A phenylalanine on a strand, near several other nonpolar side chains and a helix bearing two glutamates, marks this site on the prophage CPZ-55 integrase of Enterobacterales. The sequence used may represent a single domain.

Target: MRLTDIAVKSAKPSDKQIKLSDGKGLYLLVHPNGSKYWQAAYRFDGKQKVFSIGTYPSVSLSEARTSLLEMKSLLANGVEVDPLQQKKL

Starting design, an 84-residue minibinder: SEELRKKRSLKTQRYIRKRLIEIVKSLKPPPSDRSARRFIDIVVRFLKKMLGKKYGISDSVFDRFRKEMKEIWKKRKEAYDASQ

The two are predicted to dock like this:
């Protein structure tokens, strides 16, 4: 189930960090102090990694989604830069 | 070898620059200037994290790419505004 703007704005902190998933590796991290961060989980070179997109509300839900889509496009378009694998695009 | 690593680094830098130009040229008008600059910052920061250390690309190269992309965006926005 994808997040809504209302769900993001109204998310309340808890004693532990909470991850609210938007799907496709994007989530809102809600810190116990009330801070809200957009993070994107991705795989690169066989390793699981996380990229911090920015803080809510400076980065909106729609902006976070746009950033994720571009990240995935970059990952899909020949992430490995090898002379034998670099093709015209 | 050191020569092969340098060659791969330069090839990766050319790839990154080419891809960034495509991304900036594909931005649909008009995002606000602030939104476009923020998006460029995010994308460059992601590429730096993904490829910088792996291919030995200095921070200054990514700083130069960021500035260049913001200049390309500025010219595209000016051309769009003039056509309205």
């Amino acid at each position: 189930m994808r997040l809504t703007d209302i769900a993001v704005k109204s998310a309340k902190p808890s004693d532990k960090q909470i991850k609210l998933s938007d799907g496709k590796g994007l989530y809102l991290l809600v810190h116990p102090n009330g801070s809200k961060y957009w993070q994107a989980a991705y795989r690169f070179d066989g390793k699981q990694k996380v990229f911090s997109i920015g803080t809510y509300p400076s980065v909106s839900l729609s902006e976070a989604r746009t950033s994720l889509l571009e990240m995935k496009s970059l990952l899909a378009n020949g992430v490995e830069v090898d002379p034998l694998q670099q093709k015209k695009l | 070898s050191e020569e092969l690593r340098k060659k791969r680094s330069l090839k990766t830098q050319r790839y990154i620059r080419k891809r960034l130009i495509e991304i900036v040229k594909s931005l649909k008008p008009p995002p606000s200037d602030r939104s476009a600059r923020r998006f460029i910052d995010i994308v460059v920061r992601f590429l730096k994290k993904m490829l910088g250390k792996k291919y030995g690309i200095s921070d200054s190269v990514f700083d130069r790419f960021r500035k260049e992309m913001k200049e390309i965006w500025k010219k595209r926005k000016e051309a769009y505004d003039a056509s309205q």

All structures and binding effects here, however plausible, are predictions rather than measurements.

At the start, the binder's first helix lies against target Glu70, Ser73, Leu74 and Val81. Its second spans the target's helix and the strands carrying Phe44, Phe51 and Ile53. Every substitution is made in the binder, on the best design so far, called the parent.

Trial 1 puts glutamine in place of Arg8 and threonine in place of Phe39. In this model, the pair appears to leave the binder far worse at binding, with no reliable placement. Arg8 has no lasting contact, whereas Phe39 rests on target Thr66 and Glu70, which a short threonine may struggle to cover. The parent stays.

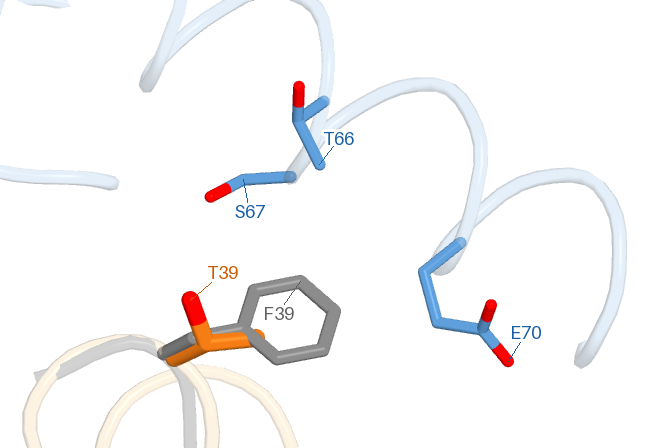
Threonine in place of Phe39, overlaid on the parent's pose near target Thr66, Ser67 and Glu70, with the old side chain gray, the new orange and target residues blue. Dashes in these pictures mark polar contacts in a single prediction; the text goes by what most predictions agree on, which may be fewer bonds.

Trial 2 tests tyrosine in place of Arg19 and arginine in place of Phe46. For predicted binding, this is very harmful, and the complex becomes uncertain. Arg19 pairs with target Glu70 and hydrogen-bonds to Ser73, while Phe46 sits among target Tyr42, Phe51, Met71, Leu74 and Leu75. Losing a salt bridge or burying a charge could each explain the result.

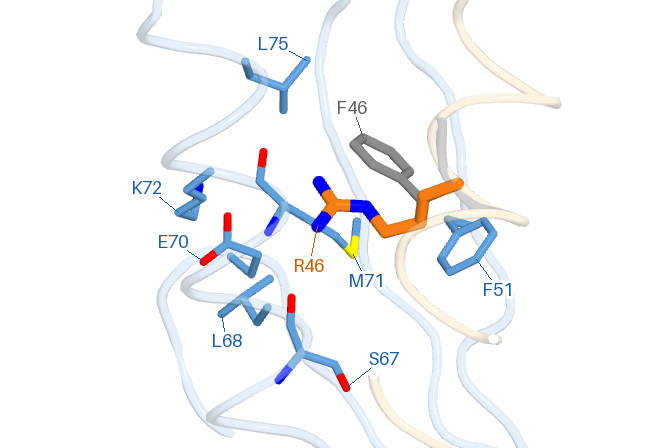
Arginine in place of Phe46, overlaid on the parent's pose near target Phe51, Met71 and Leu75.

Trial 3 evaluates arginine in place of Lys11 and leucine in place of Tyr15. The computed verdict is a large gain, and both are kept. Lys11 only grazes target Val81, and Arg11 holds no contact. Tyr15 leans on that same valine, but Leu15 meets target Val79 and Glu80, and binder Val43 now reaches target Glu70. The smaller leucine may seat better against this loop.

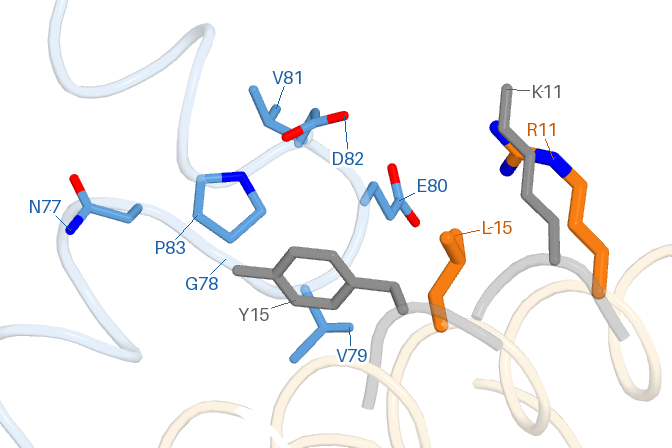
Leucine in place of Tyr15 and arginine in place of Lys11, near target Val79, Glu80 and Val81.

Trial 4 has phenylalanine in place of both Ile23 and Leu51: predicted binding deteriorates sharply versus the parent. Position 23 keeps its contact with target Glu70, while position 51 trades target Val79 for Phe44. Binder Phe39 and Val43 both leave Glu70, suggesting that the added bulk disturbs neighboring packing.

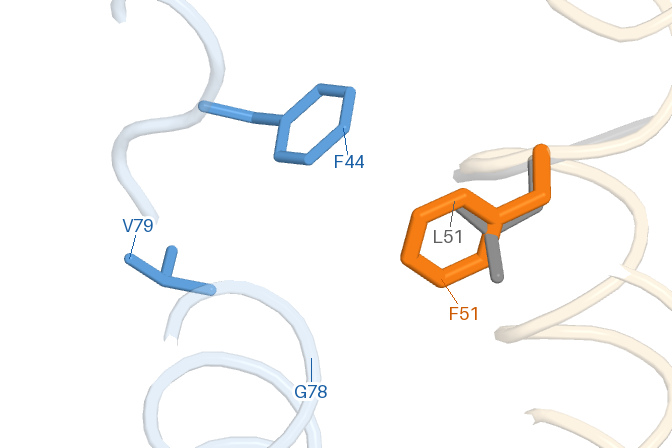
Phenylalanine in place of Leu51, near target Phe44, Gly78 and Val79.

When trial 5 introduces lysine in place of Arg8, threonine in place of Ile21, and tyrosine in place of both Leu15 and Leu47, predicted binding declines steeply. No dependable pose emerges. Only the two leucines have steady contacts in the parent, and a tyrosine may crowd the spot where Leu47 meets target Leu74.

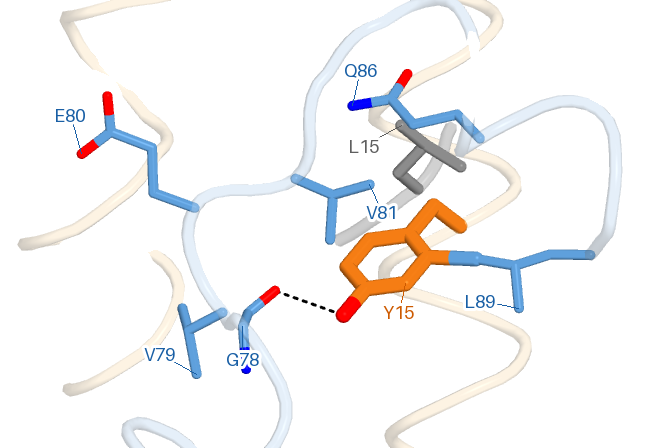
Tyrosine in place of Leu15, near target Val79, Glu80 and Val81.

In trial 6, phenylalanine in place of Leu15 and leucine in place of Arg45 appear to leave the modelled binder much worse at binding, again without a trustworthy placement. Arg45 lies along target Phe51 and hydrogen-bonds to the backbone of Ser52 and Ile53, bonds that a leucine side chain cannot make. The larger ring at position 15 may also contribute.

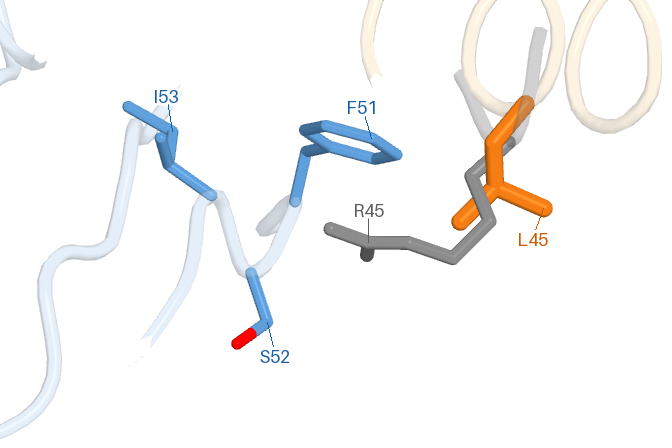
Leucine in place of Arg45, near target Phe51, Ser52 and Ile53.

Trial 7 uses asparagine in place of Arg38 and isoleucine in place of Lys49. For predicted binding this is beneficial, and both carry forward. Asn38 merely brushes target Ser58, but binder Arg34 takes over Arg38's hydrogen bond to that residue's backbone and its salt bridge with target Glu63. Ile49 exchanges a bond to the target's Val50 backbone for nonpolar contact with Phe51. Binder Arg11 also gains a salt bridge to target Glu80, while binder Lys54 loses one to target Asp45.

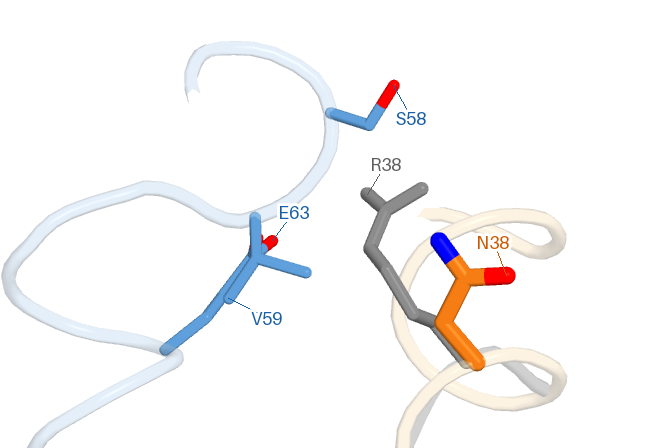
Asparagine in place of Arg38, near target Ser58, Val59 and Glu63.

Trial 8 combines methionine in place of Arg34, lysine in place of Arg45, serine in place of Phe46 and glutamate in place of Leu47. The computed verdict is a heavy loss, with no credible pose. Both hydrogen-bonding arginines disappear and two nonpolar contacts turn polar, so no single cause can be assigned.

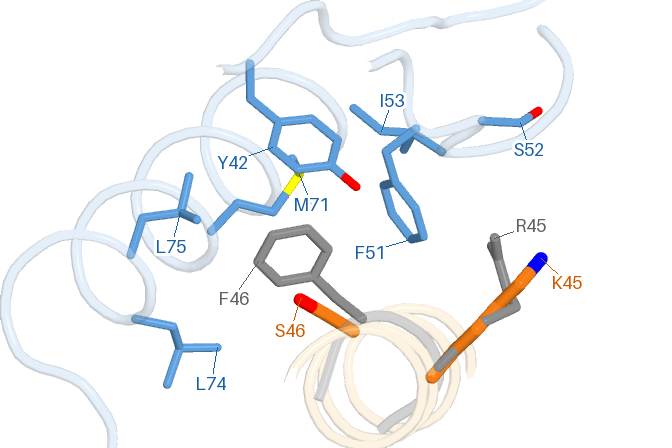
Serine in place of Phe46 and lysine in place of Arg45, overlaid on the parent's pose near target Tyr42, Phe51 and Ile53.

Trial 9 has phenylalanine in place of Ile23, alanine in place of Leu47, glutamate in place of Ile49 and valine in place of Met50: predicted binding improves, and this becomes the parent. The binder shifts, and Phe23 covers target Thr66 as well as Glu70. Ala47 and Glu49 only skim target Leu74 and Phe51, respectively, while Val50 gives up target Leu74 and Leu75 for Tyr42, keeping Phe44. Binder Leu20 reaches target Leu74 and Asn38 bonds to target Glu63, though Arg11 loses its salt bridge. Smaller residues on the second helix may permit a fit that Phe23 lacks in trial 4.

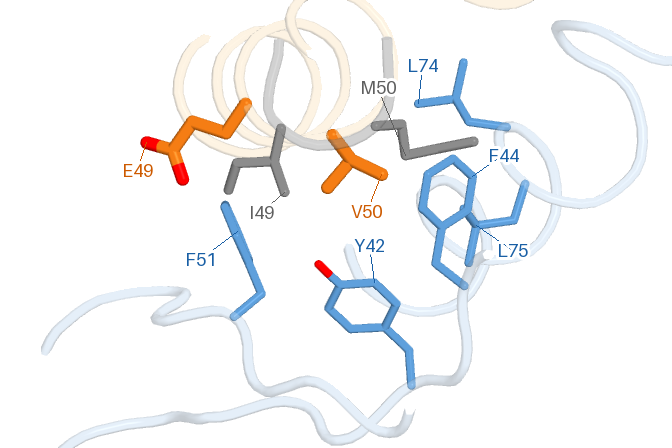
Valine in place of Met50 and glutamate in place of Ile49, near target Tyr42, Phe44 and Phe51.

When trial 10 introduces isoleucine in place of Leu27 and valine in place of Phe46, predicted binding falls sharply and the pose is unresolved. Leu27, in a loop, hardly reaches target Thr66. The likelier cause is that valine, although nonpolar, is too small to span target Tyr42, Phe51, Met71 and Leu75.

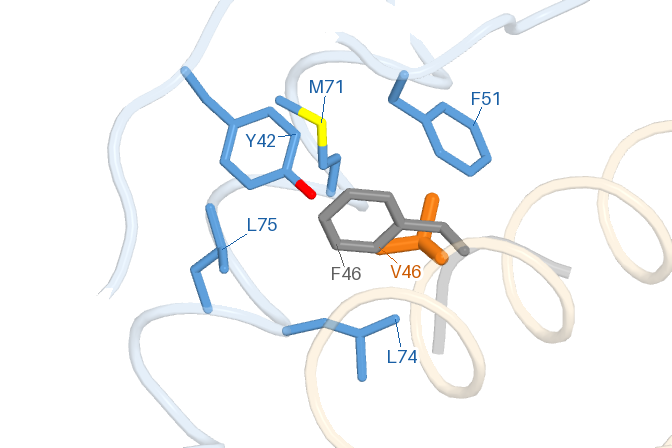
Valine in place of Phe46, near target Tyr42, Phe51, Met71 and Leu75.

In trial 11, asparagine in place of Phe39 and arginine in place of Lys54 appear to leave the modelled binder worse at binding. Arg54 preserves the lysine's contact with target Phe44 and its salt bridge to Asp45, which is present again in this parent. Asn39 still touches target Thr66 and hydrogen-bonds to Ser67 and the Glu63 backbone, but these bonds may not repay the loss of the ring.

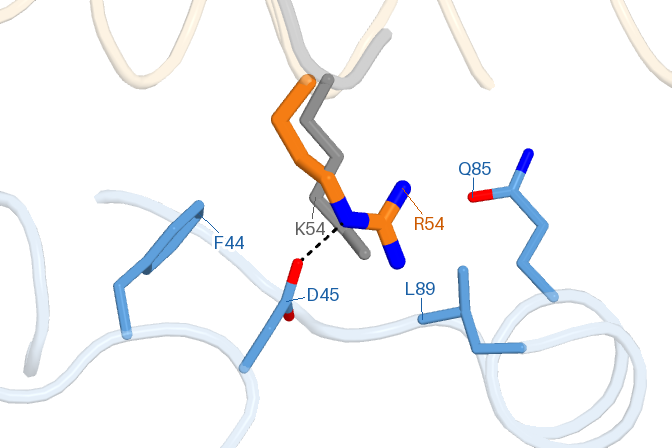
Arginine in place of Lys54, near target Phe44 and Asp45.

Trial 12 brings glutamine in place of Leu15, methionine in place of Leu27, tyrosine in place of Phe39 and aspartate in place of Val43. For predicted binding, the set is strongly detrimental. The binder moves, with Gln15 leaving target Gly78 and Val79 for Glu80, and Tyr39 leaving target Glu63 and Thr66 for Tyr37. Val43 rests on target Glu70, so repulsion of the new aspartate may drive the displacement.

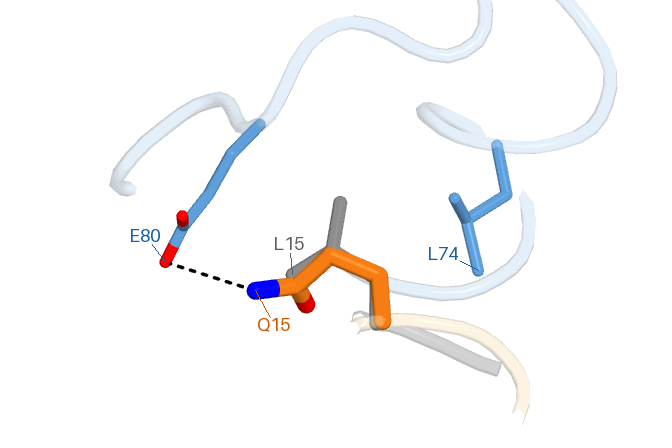
Glutamine in place of Leu15, with the parent overlaid on the new pose, near target Leu74 and Glu80.

Trial 13 evaluates tyrosine in place of Ser35 and isoleucine in place of Leu51. The computed verdict is a large loss. Tyr35 touches target Glu63 without the serine's hydrogen bond, and binder Arg34 and Asn38 each lose a nearby bond. Ile51 moves from target Phe44 and Val79 to Leu74 and Leu75. Either change could be responsible.

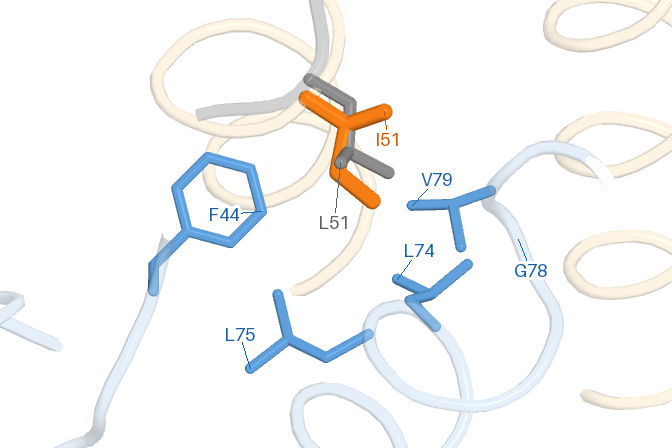
Isoleucine in place of Leu51, near target Phe44, Leu74, Leu75 and Val79.

Trial 14 has leucine in place of Ile42 and glutamate in place of Lys54: predicted binding deteriorates greatly. Leu42 keeps target Ile53 but loses Val59 and Ser67, suggesting that side-chain branching matters here. Glu54 sets a negative charge beside target Asp45, probably turning attraction into repulsion.

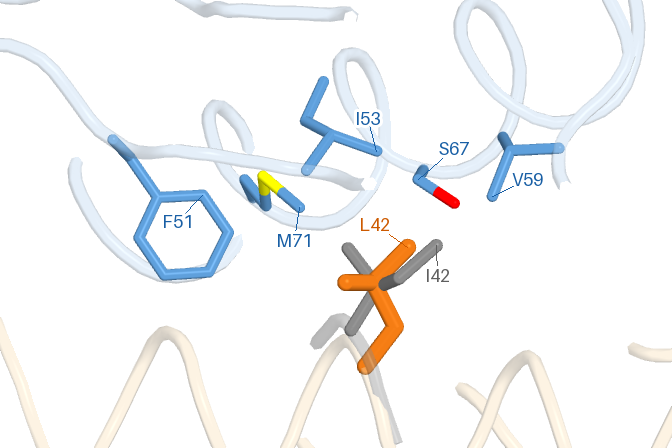
Leucine in place of Ile42, near target Ile53, Val59 and Ser67.

When trial 15 introduces methionine in place of Leu27 and aspartate in place of Phe46, predicted binding drops steeply, leaving no convincing pose. Position 27 is peripheral, whereas a short, charged aspartate would neither fill nor suit the target's nonpolar pocket around position 46.

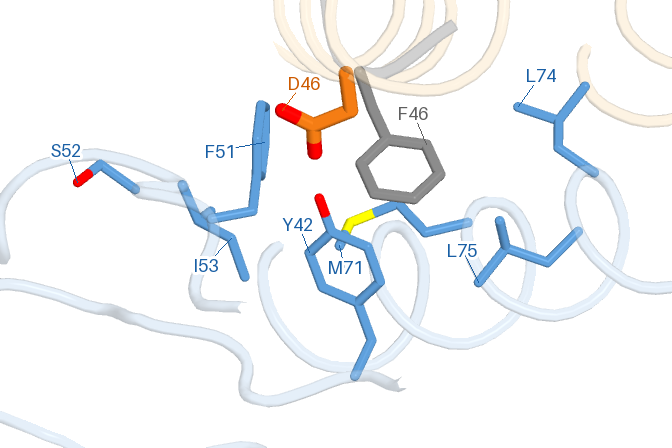
Aspartate in place of Phe46, overlaid on the parent's pose near target Tyr42, Phe51 and Met71.

In trial 16, phenylalanine in place of Ile16 and isoleucine in place of Phe23 appear to leave the modelled binder far worse at binding. Phe16 meets target Asn77 and Gly78, but Ile23 keeps only target Glu70, losing Thr66. Binder Arg34 and Asn38 also lose hydrogen bonds, hinting that changes on the first helix unsettle the second.

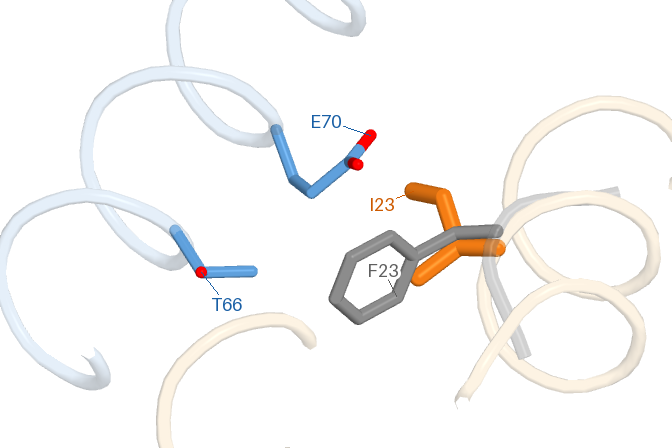
Isoleucine in place of Phe23, near target Thr66 and Glu70.

Trial 17 tests arginine in place of Thr12, glutamate in place of both Pro31 and Arg34, and proline in place of binder Ser58. For predicted binding, this is very harmful. Positions 12 and 58 make little or no contact before or after. Glu34 forfeits the arginine's bonds to target Ser58 and Glu63, and Glu31 brings a like charge close to Glu63, plausibly compounding the cost.

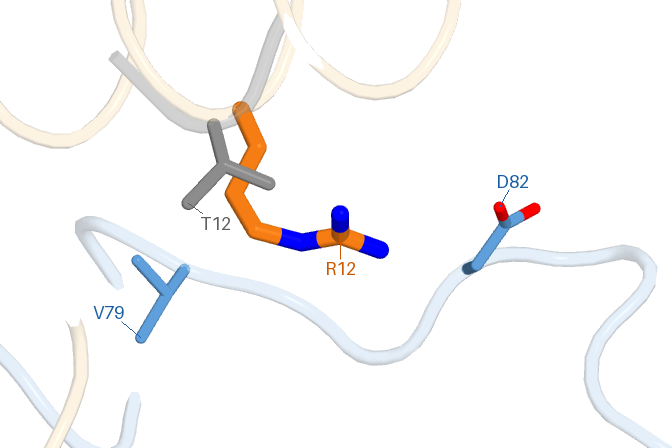
Arginine in place of Thr12, near target Val79 and Asp82.

Trial 18 evaluates glutamine in place of Leu15, tyrosine in place of Phe23, lysine in place of Ser35 and leucine in place of Asn38. The computed verdict is a large loss. Gln15 leaves the target's loop, Tyr23 loses target Thr66, and binder Arg19 loses its salt bridge. Neither Lys35 nor Leu38 keeps a hydrogen bond to target Glu63, so the damage is probably shared.

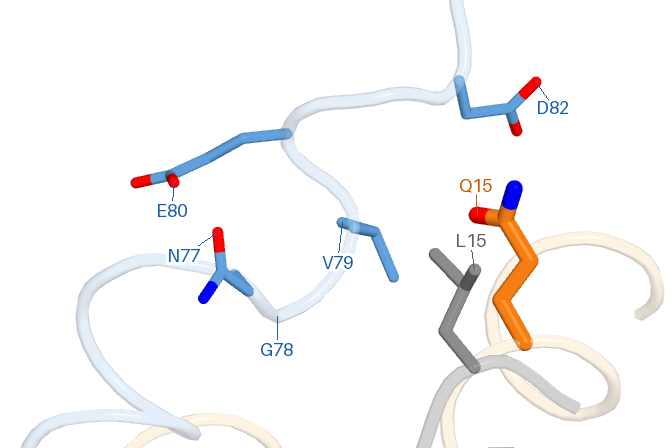
Glutamine in place of Leu15, near target Gly78, Val79 and Glu80.

The best design overall comes from trial 9. It carries Arg11, Leu15, Phe23, Asn38, Ala47, Glu49 and Val50, has a confidently modelled interface, and is predicted to bind far better than the start.

Final design: SEELRKKRSLRTQRLIRKRLIEFVKSLKPPPSDRSARNFIDIVVRFAKEVLGKKYGISDSVFDRFRKEMKEIWKKRKEAYDASQ

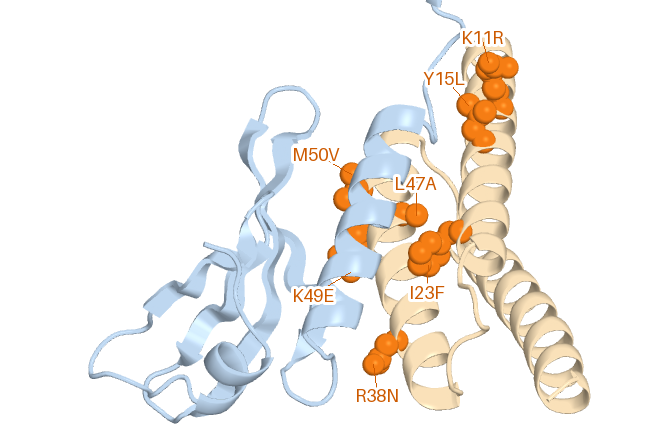
The final complex, with the target pale blue, the binder pale orange and side chains that differ from the start as orange spheres.

Because no substitution is tested alone, preferences at individual positions remain inferences. The predictions favor a large aromatic at binder position 46, set among target Tyr42, Phe51, Met71 and Leu75. Around it they favor binder Ile42, Val50 and Leu51 on the target's strands and loops, binder Phe23, Phe39 and Val43 along its helix, and a compact leucine at position 15 against its Gly78 and Val79.

At the rim, they favor positive side chains facing the target's acids: binder Arg19 at Glu70, Arg34 at Glu63 and Lys54 at Asp45. Binder Arg45 bonds to the target's strand backbone, while small polar residues at positions 35 and 38 bond to target Glu63. They disfavor small or charged residues at position 46, negative charges beside those three acids, and even modest reshaping at positions 42 and 51.